# A nanobody against the porin MspA

## The starting interface

The target was MspA, an outer-membrane porin of Mycolicibacterium smegmatis, and the binder was a nanobody (VHH). All structures and binding effects described here were computed, and none was measured.

Target sequence: GLDNELSLVDGQDRTLTVQQWDTFLNGVFPLDRNRLTREWFHSGRAKYIVAGPGADEFEGTLELGYQIGFPWSLGVGINFSYTTPNILIDDGDITAPPFGLNSVITPNLFPGVSISADLGNGPGIQEVATFSVDVSGAEGGVAVSNAHGTVTGAAGGVLLRPFARLIASTGDSVTTYGEPWNMN

Starting nanobody: DVQLVESGGGLVQAGGSLRLSCAASGFIFGLSTMYWGRQAPGKGREWVSGIFGREGITAYASSVKGRFTISRDNAKNTLYLQMNNLKPEDTALYYCAKLAIKNGELYEYWGQGTQVTVSS

Computed backbone of the complex, before any changes:
Amino acid sequence: GLDNELSLVDGQDRTLTVQQWDTFLNGVFPLDRNRLTREWFHSGRAKYIVAGPGADEFEGTLELGYQIGFPWSLGVGINFSYTTPNILIDDGDITAPPFGLNSVITPNLFPGVSISADLGNGPGIQEVATFSVDVSGAEGGVAVSNAHGTVTGAAGGVLLRPFARLIASTGDSVTTYGEPWNMN
Amino acid sequence: DVQLVESGGGLVQAGGSLRLSCAASGFIFGLSTMYWGRQAPGKGREWVSGIFGREGITAYASSVKGRFTISRDNAKNTLYLQMNNLKPEDTALYYCAKLAIKNGELYEYWGQGTQVTVSS
Repeated sequence: GLDNELSLVDGQDRTLTVQQWDTFLNGVFPLDRNRLTREWFHSGRAKYIVAGPGADEFEGTLELGYQIGFPWSLGVGINFSYTTPNILIDDGDITAPPFGLNSVITPNLFPGVSISADLGNGPGIQEVATFSVDVSGAEGGVAVSNAHGTVTGAAGGVLLRPFARLIASTGDSVTTYGEPWNMN
Repeated sequence: DVQLVESGGGLVQAGGSLRLSCAASGFIFGLSTMYWGRQAPGKGREWVSGIFGREGITAYASSVKGRFTISRDNAKNTLYLQMNNLKPEDTALYYCAKLAIKNGELYEYWGQGTQVTVSS
């Protein structure tokens, strides 16, 4: 079902809505037993909807990623690592069988490659966009399956939440965040 | 009408370097996710490197990490791949690509590619 959404009315009187659906996020115990390492799997769907004048001519970018909160780092900073999942295209019609996906196209884009980012070495909240795609038209979406990520070097509790963000070509943006997950 | 045109390939000895370019038009370049792929004779396409969205976060296949660097110049609408310490197994047709979702449908765009040949 729908987990979270946010809407914005832009300067062209369009309502921009971004949504997350069917979020599954589960932490796992890292194989190296390093207490500074957090590891998770994530599946979910992100959708956007544009309503109002010129909605069918909407152009923008749909981004997915994670917001990560941590209280401490140990020396050299906190490293984020992410293995790209299979990506499915969600055309936004959740009332038709199969529910929520009228056409499924698996992009041959990122079969298990690793993305790394250095999140700095102080306490705080960081965001990492892990998938981004150009979108046009009044609605669309993507689904991710079995995305895999790790954070290393964080002392204390790590909070993680998935986000979806719609960025219009006009510069307006709207972001919705999922429920925080405590990674210890 | 997305257009992608690769250049900069050629013949190079192992250990050498090349810089590939991809001239792009027909979309908002600085907001786009783009990537490099390659195809060796008789093999399937292999994803090589990507640059994601406005923030420009980069990713690399394990076989090229540390040797290849992806970058872009938004003023010139050009994507680059700097390839260092080339090996014979890097021999392939290299192409730049992008994805777009238009009216709920996925479109993949590729250039014609540029040949890289690495001799021992």

Residues are numbered sequentially along each chain, without an antibody numbering scheme.

In the starting design, CDR3 lay along a target strand. Binder I101 made backbone hydrogen bonds with target D134 and S136, and binder N103 made another with S136. Target D134 also formed a salt bridge with binder K98 and a hydrogen bond with binder S32. Binder Y35, W47, F52, A59 and L99 covered a hydrophobic patch comprising target L109, F110, V113 and I115.

Each step was made on the best design so far and compared with it. Edits were carried forward only where stated.

## CDR3 and nearby acidic residues

The first step, A100K, replaced an alanine that only grazed target V133 and D134. Predicted affinity increased, and the edit was kept. The lysine formed a salt bridge with target E59 and lay against D134. A polar side chain may suit these acidic surroundings better than alanine, although the salt bridge need not have been the cause.

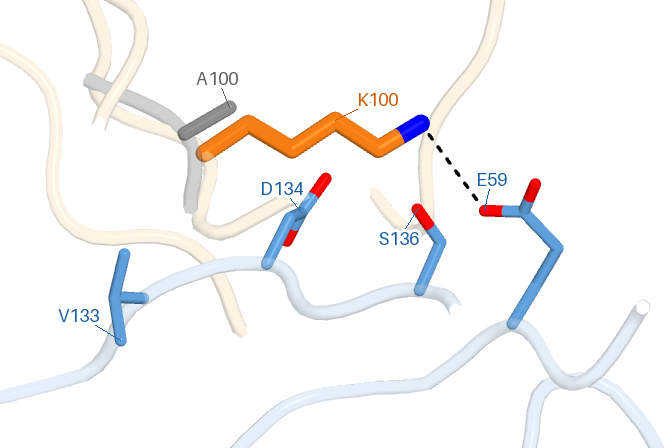
A100K beside target E59, V133, D134 and S136, with the old side chain gray, the new one orange and target residues blue. Throughout, dashed lines are the polar contacts of just the one model drawn; the description keeps to bonds found in a majority of the models.

E105I changed a glutamate with no lasting target contact. The design was expected to bind about as well as before. Isoleucine reached target G92 and D93, but binder T33 lost hydrogen bonds to target S132, which may have offset the gain.

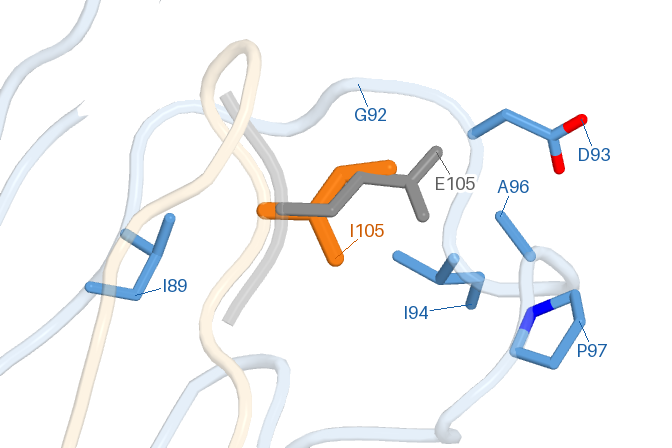
E105I with target I89, G92, D93 and I94.

## CDR1, CDR2 and the target strands

T33L replaced the threonine that hydrogen-bonded to target S132. Predicted affinity stayed about level. The pose shifted and leucine settled against target F110 and F131, suggesting an even trade of hydrogen bonds for hydrophobic contact.

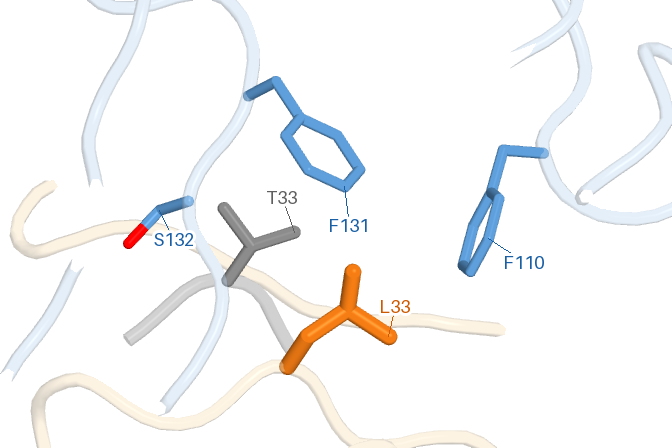
T33L with target F110, F131 and S132.

S32Q, F52I and K100V came together. The serine had bonded to target D134, the phenylalanine had covered target F110 and I115, and the lysine had paired with target E59. This step was predicted to weaken binding. In a shifted pose, glutamine bonded to target T61, isoleucine retained only F110, and valine made little contact. Lost polar contacts around target D134 and S132 may have mattered, but no single edit could be blamed.

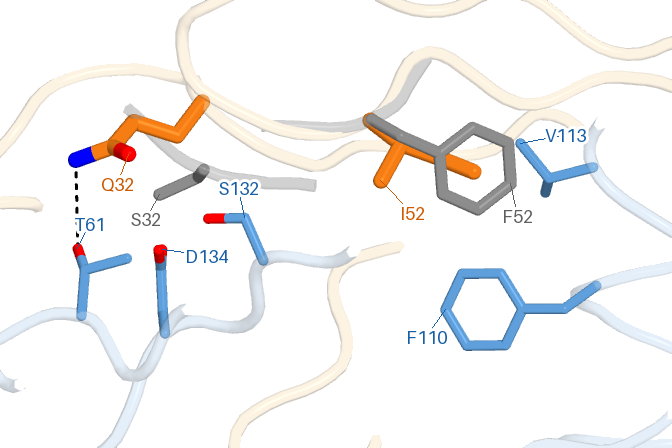
F52I and S32Q with target T61, F110, V113, S132 and D134, the old binder laid onto the new pose.

E55H removed a negative charge lying close to target E63. The score hardly moved. Histidine rested on target A129, while binder W47 exchanged contacts with target L109 and P111 for V113. Relieving the repulsion was apparently not enough.

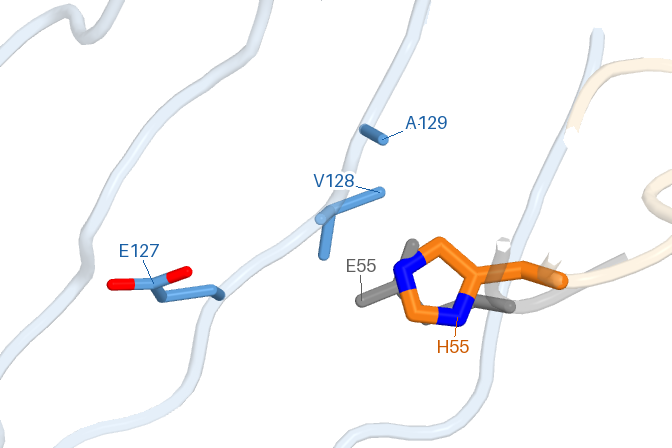
E55H with target E127, V128 and A129.

## CDR3 and the surface around target I89

L99K, G104W and L106I altered two residues with only glancing contacts and, at position 106, a leucine resting on target I89. Predicted binding was essentially unchanged. Lysine met target N108 and L109, isoleucine kept I89, and tryptophan spread across target D90 to G92 and E139 to G141. That surface is rich in acids and glycines, so covering it with a large ring may have earned little.

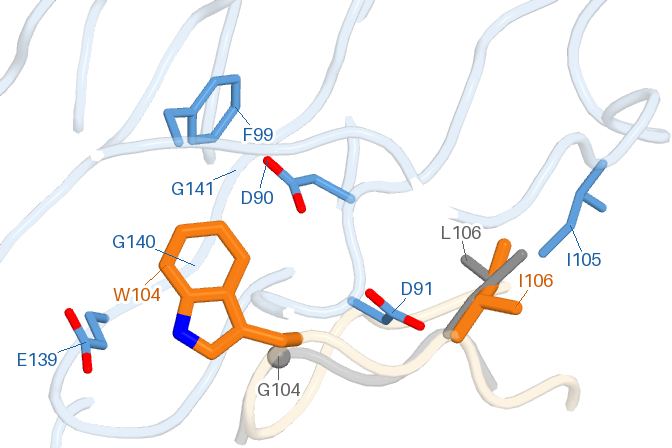
G104W and L106I with target D90, D91, F99, I105 and E139.

The next step paired E55H with G104Y, replacing the glutamate near target E63 and the glycine that brushed target D91 and E139. It was neither superior nor inferior by the score. The pose shifted, and tyrosine covered the acidic surface and hydrogen-bonded to target E139, while histidine made little contact. Binder L106 lost target I89, possibly cancelling any benefit.

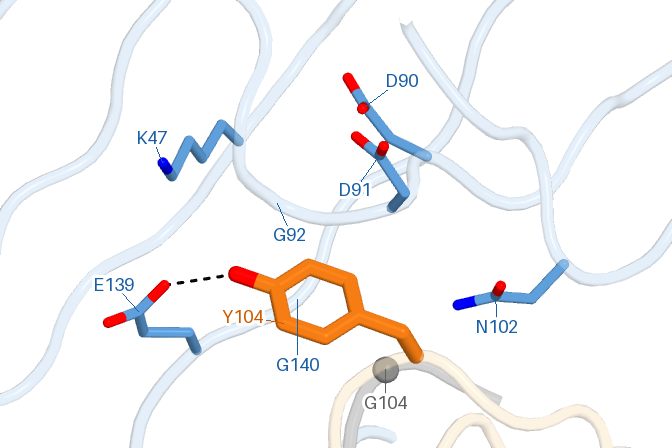
G104Y with target D90, D91, G92, N102 and E139.

L106Y enlarged the leucine that sat on target I89. The result was expected to be a slightly weaker binder. Tyrosine kept I89 and added target V104 and I105, but binder I28 and W47 lost contacts elsewhere. The ring may have been too bulky to fit without disturbing them.

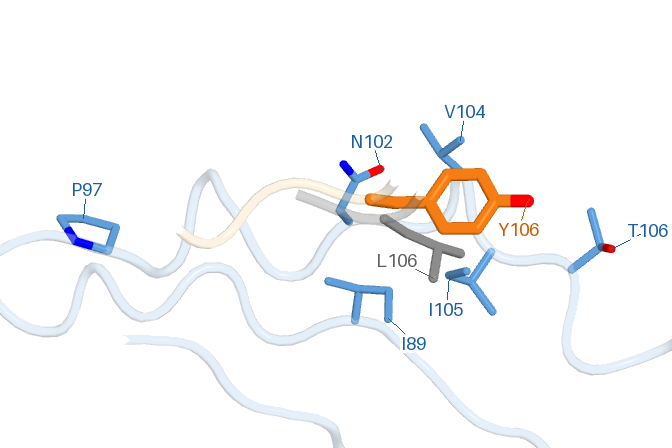
L106Y with target I89, V104, I105 and T106.

## CDR1 and the region of target S132 and S169

I28T, L31I and T33A changed CDR1 together. The isoleucine had touched target S169, the leucine had touched target I167, and both the leucine's backbone and the threonine had bonded to target S132. Predicted affinity decreased slightly. The pose moved, leaving binder T28 scarcely reaching S169 and the backbone of binder I31 bonded to target T61. Alanine touched S132 without hydrogen bonding, a possible source of the loss.

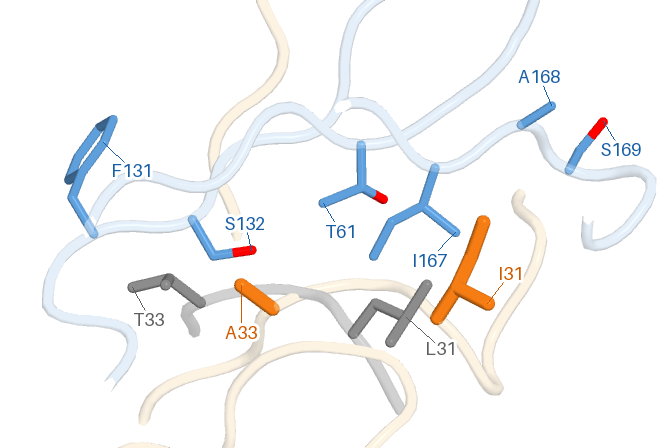
L31I and T33A with target T61, S132, I167 and S169.

T33L, R54Y and L99Y replaced the threonine bonded to target S132, an arginine near the like charge of target R165, and a loosely engaged leucine. The design scored about the same. The new leucine touched target F110 and held S132 through its backbone. Binder Y99 lay on target L109 and bonded to its backbone, while binder Y54 found no stable partner. Binder W47 lost L109, so contacts seemed mostly redistributed.

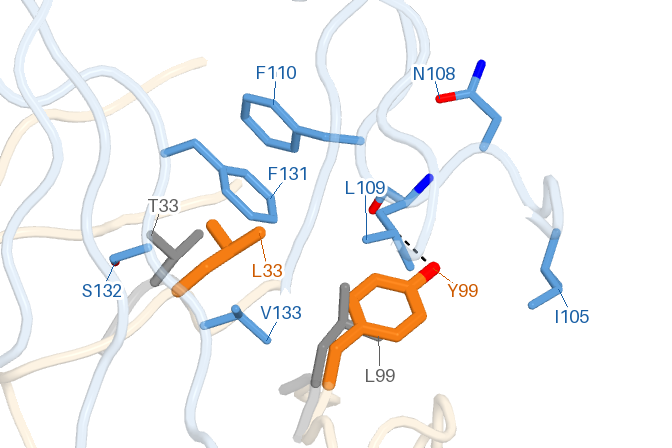
T33L and L99Y with target L109, F110, F131 and S132.

I28T and L31I were then tried as a pair, at the positions touching target S169 and I167. Predicted affinity held steady. In a shifted pose both new residues touched S169, and the isoleucine also met target G60 and T61. The comparison suggested that T33A had caused the earlier slight loss, at least in that combination.

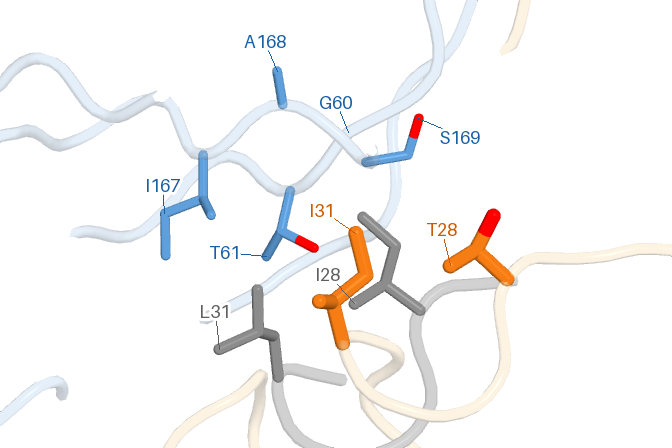
L31I and I28T with target G60, T61, I167 and S169.

L31W put a large ring in place of the leucine against target I167. No real change in binding was predicted. Tryptophan kept that contact and the backbone bond to target S132, and added target A168. The position seemed to tolerate hydrophobic side chains of quite different sizes.

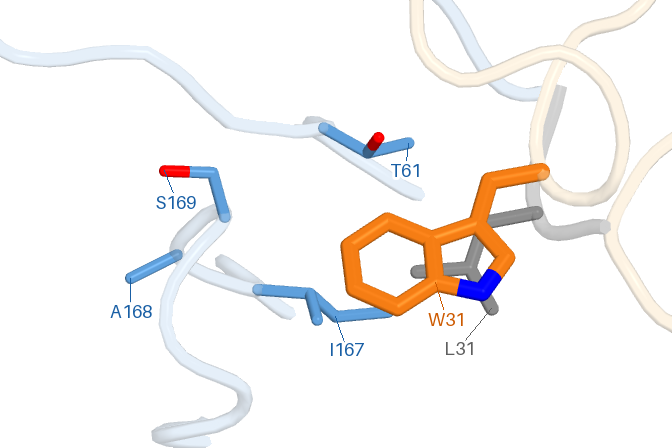
L31W with target T61, I167, A168 and S169.

## Charged residues near target D134 and E63

K100S shortened the lysine that paired with target E59 and lay against D134. Predicted affinity remained about the same. Serine only skimmed target V133 and D134, so the salt bridge appeared dispensable. The contacts did not explain why serine matched lysine when alanine had not.

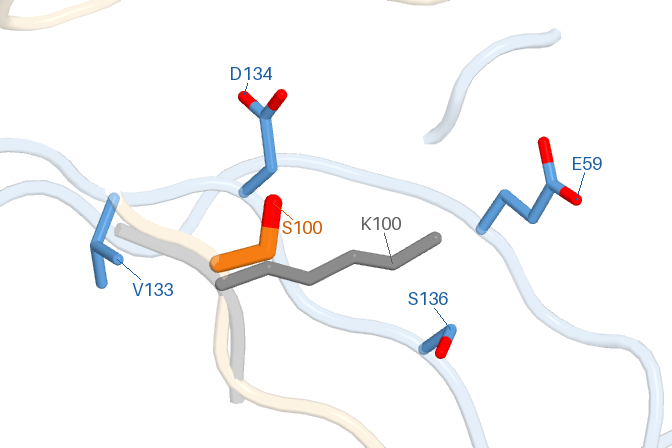
K100S with target E59, V133, D134 and S136.

K98R and E108M replaced the lysine salt-bridged to target D134 and a glutamate without a consistent partner. The pair was inferior by the score. Arginine preserved the salt bridge, and methionine lightly touched target T106 and L109. Binder W47 and I57 lost contacts, but similar losses had been tolerated in other steps, so the cause remained unclear.

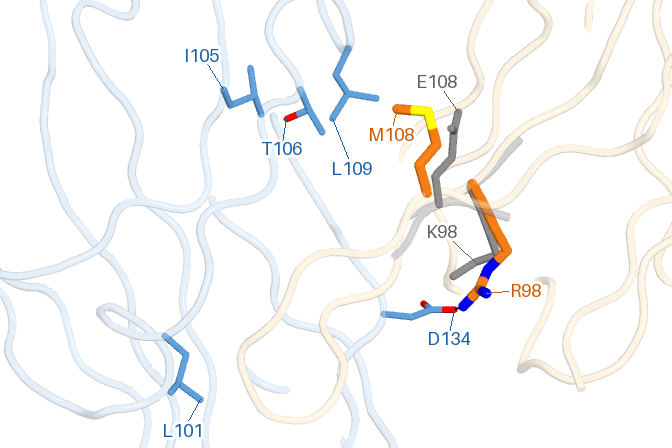
K98R and E108M with target T106, L109 and D134.

E55Q and K102R changed the glutamate near target E63 and a lysine that just reached target S136. The step was predicted to strengthen binding slightly, and both edits joined the best design so far. Glutamine hydrogen-bonded to the backbone of target E127 and A129 and rested on V128, while arginine stayed peripheral. A neutral amide that both removes repulsion and bonds to the strand was the likelier contributor, though it was not tested alone.

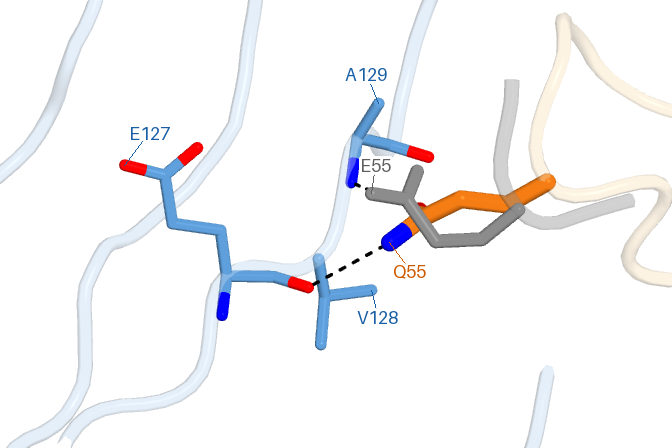
E55Q with target E127, V128 and A129.

## CDR3 along target S136

I101H and N103T altered the residues whose backbones paired with target S136. The isoleucine had also bonded to target D134 and nestled against target I89 and V133. Predicted affinity decreased sharply. No reliable pose emerged, so new contacts could not be assigned. Histidine may have fitted the hydrophobic site poorly, or branched threonine may have distorted the loop.

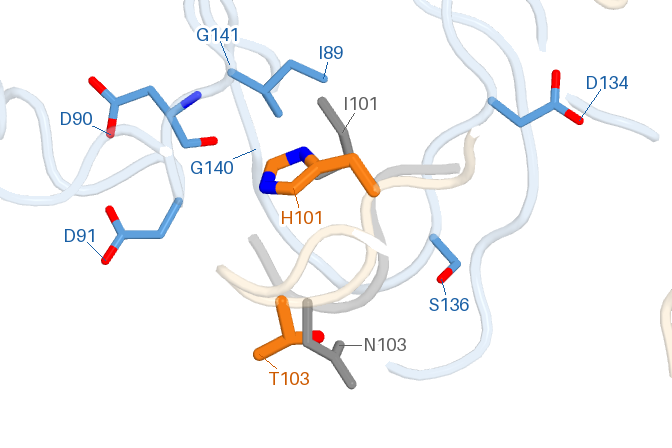
I101H and N103T with target I89, D90, D91, D134 and S136.

## The patch around target L109

G53Q and L99Y replaced a glycine in faint contact with target S132 and a leucine that by then rested on target L109. The variant was expected to be an equally strong binder, or nearly so. Glutamine found no lasting partner and tyrosine took over the L109 contact, so neither seemed to add much.

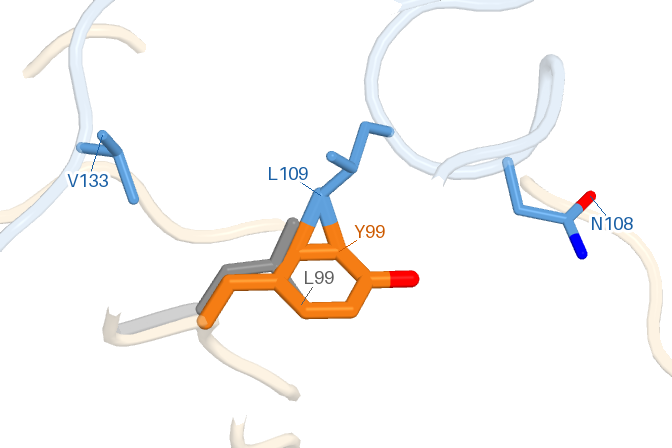
L99Y with target N108, L109 and V133.

F52I, L99N and K100R changed the phenylalanine on target F110 and I115, the leucine on target L109, and the lysine paired with target E59. The combination was superior by the score and was kept. Isoleucine contacted target L109, I115 and F131, while binder W47 picked up F110. Asparagine lay against target P107 and N108, and arginine stayed on target D134 without the E59 salt bridge. The patch may have repacked more favorably, but the credit could not be divided, and F52I had also appeared in an inferior combination.

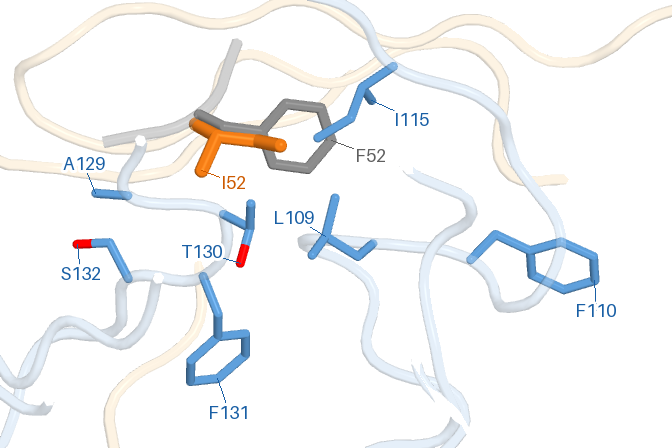
F52I with target L109, F110, I115 and F131.

## The interface as a whole

The best design overall carried F52I, E55Q, L99N, A100R (by way of lysine) and K102R. It was expected to be a far stronger binder than the starting design, and its interface was predicted with confidence.

Final nanobody: DVQLVESGGGLVQAGGSLRLSCAASGFIFGLSTMYWGRQAPGKGREWVSGIIGRQGITAYASSVKGRFTISRDNAKNTLYLQMNNLKPEDTALYYCAKNRIRNGELYEYWGQGTQVTVSS

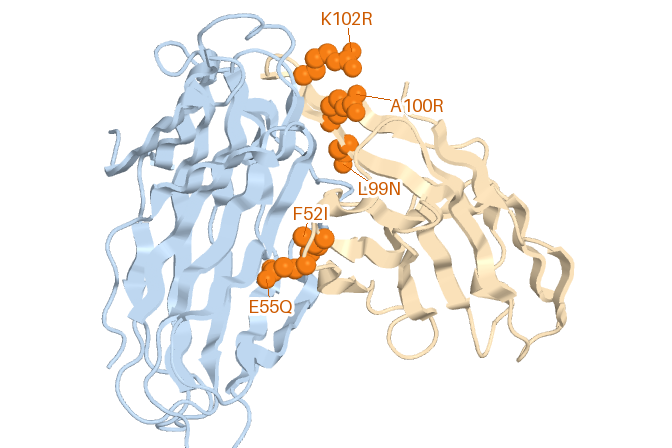
The final complex, with the target pale blue, the binder pale orange and side chains that differ from the start as orange spheres.

The predictions favored a CDR3 paired with the target strand at D134 and S136, with hydrophobic binder I101 against target I89 and V133 and binder N103 alongside. Binder K98 and S32 supplied a positive charge and a hydrogen bond to target D134. At binder position 100, the polar residues lysine, serine and arginine were all acceptable.

On the target's hydrophobic patch, the favored arrangement used nonpolar binder W47, I52 and I57, with polar N99 beside target P107 and N108. Neutral binder Q55 suited the backbone of target E127 and A129, and leucine was slightly preferred to tyrosine at binder position 106.

The predictions argued most strongly against I101H with N103T, plainly against K98R with E108M and the combination of S32Q, F52I and K100V, and mildly against T33A alongside other CDR1 edits. Large rings at binder positions 31 and 104 added contact without a predicted gain, so preserving the strand pairing appeared more valuable than covering extra surface.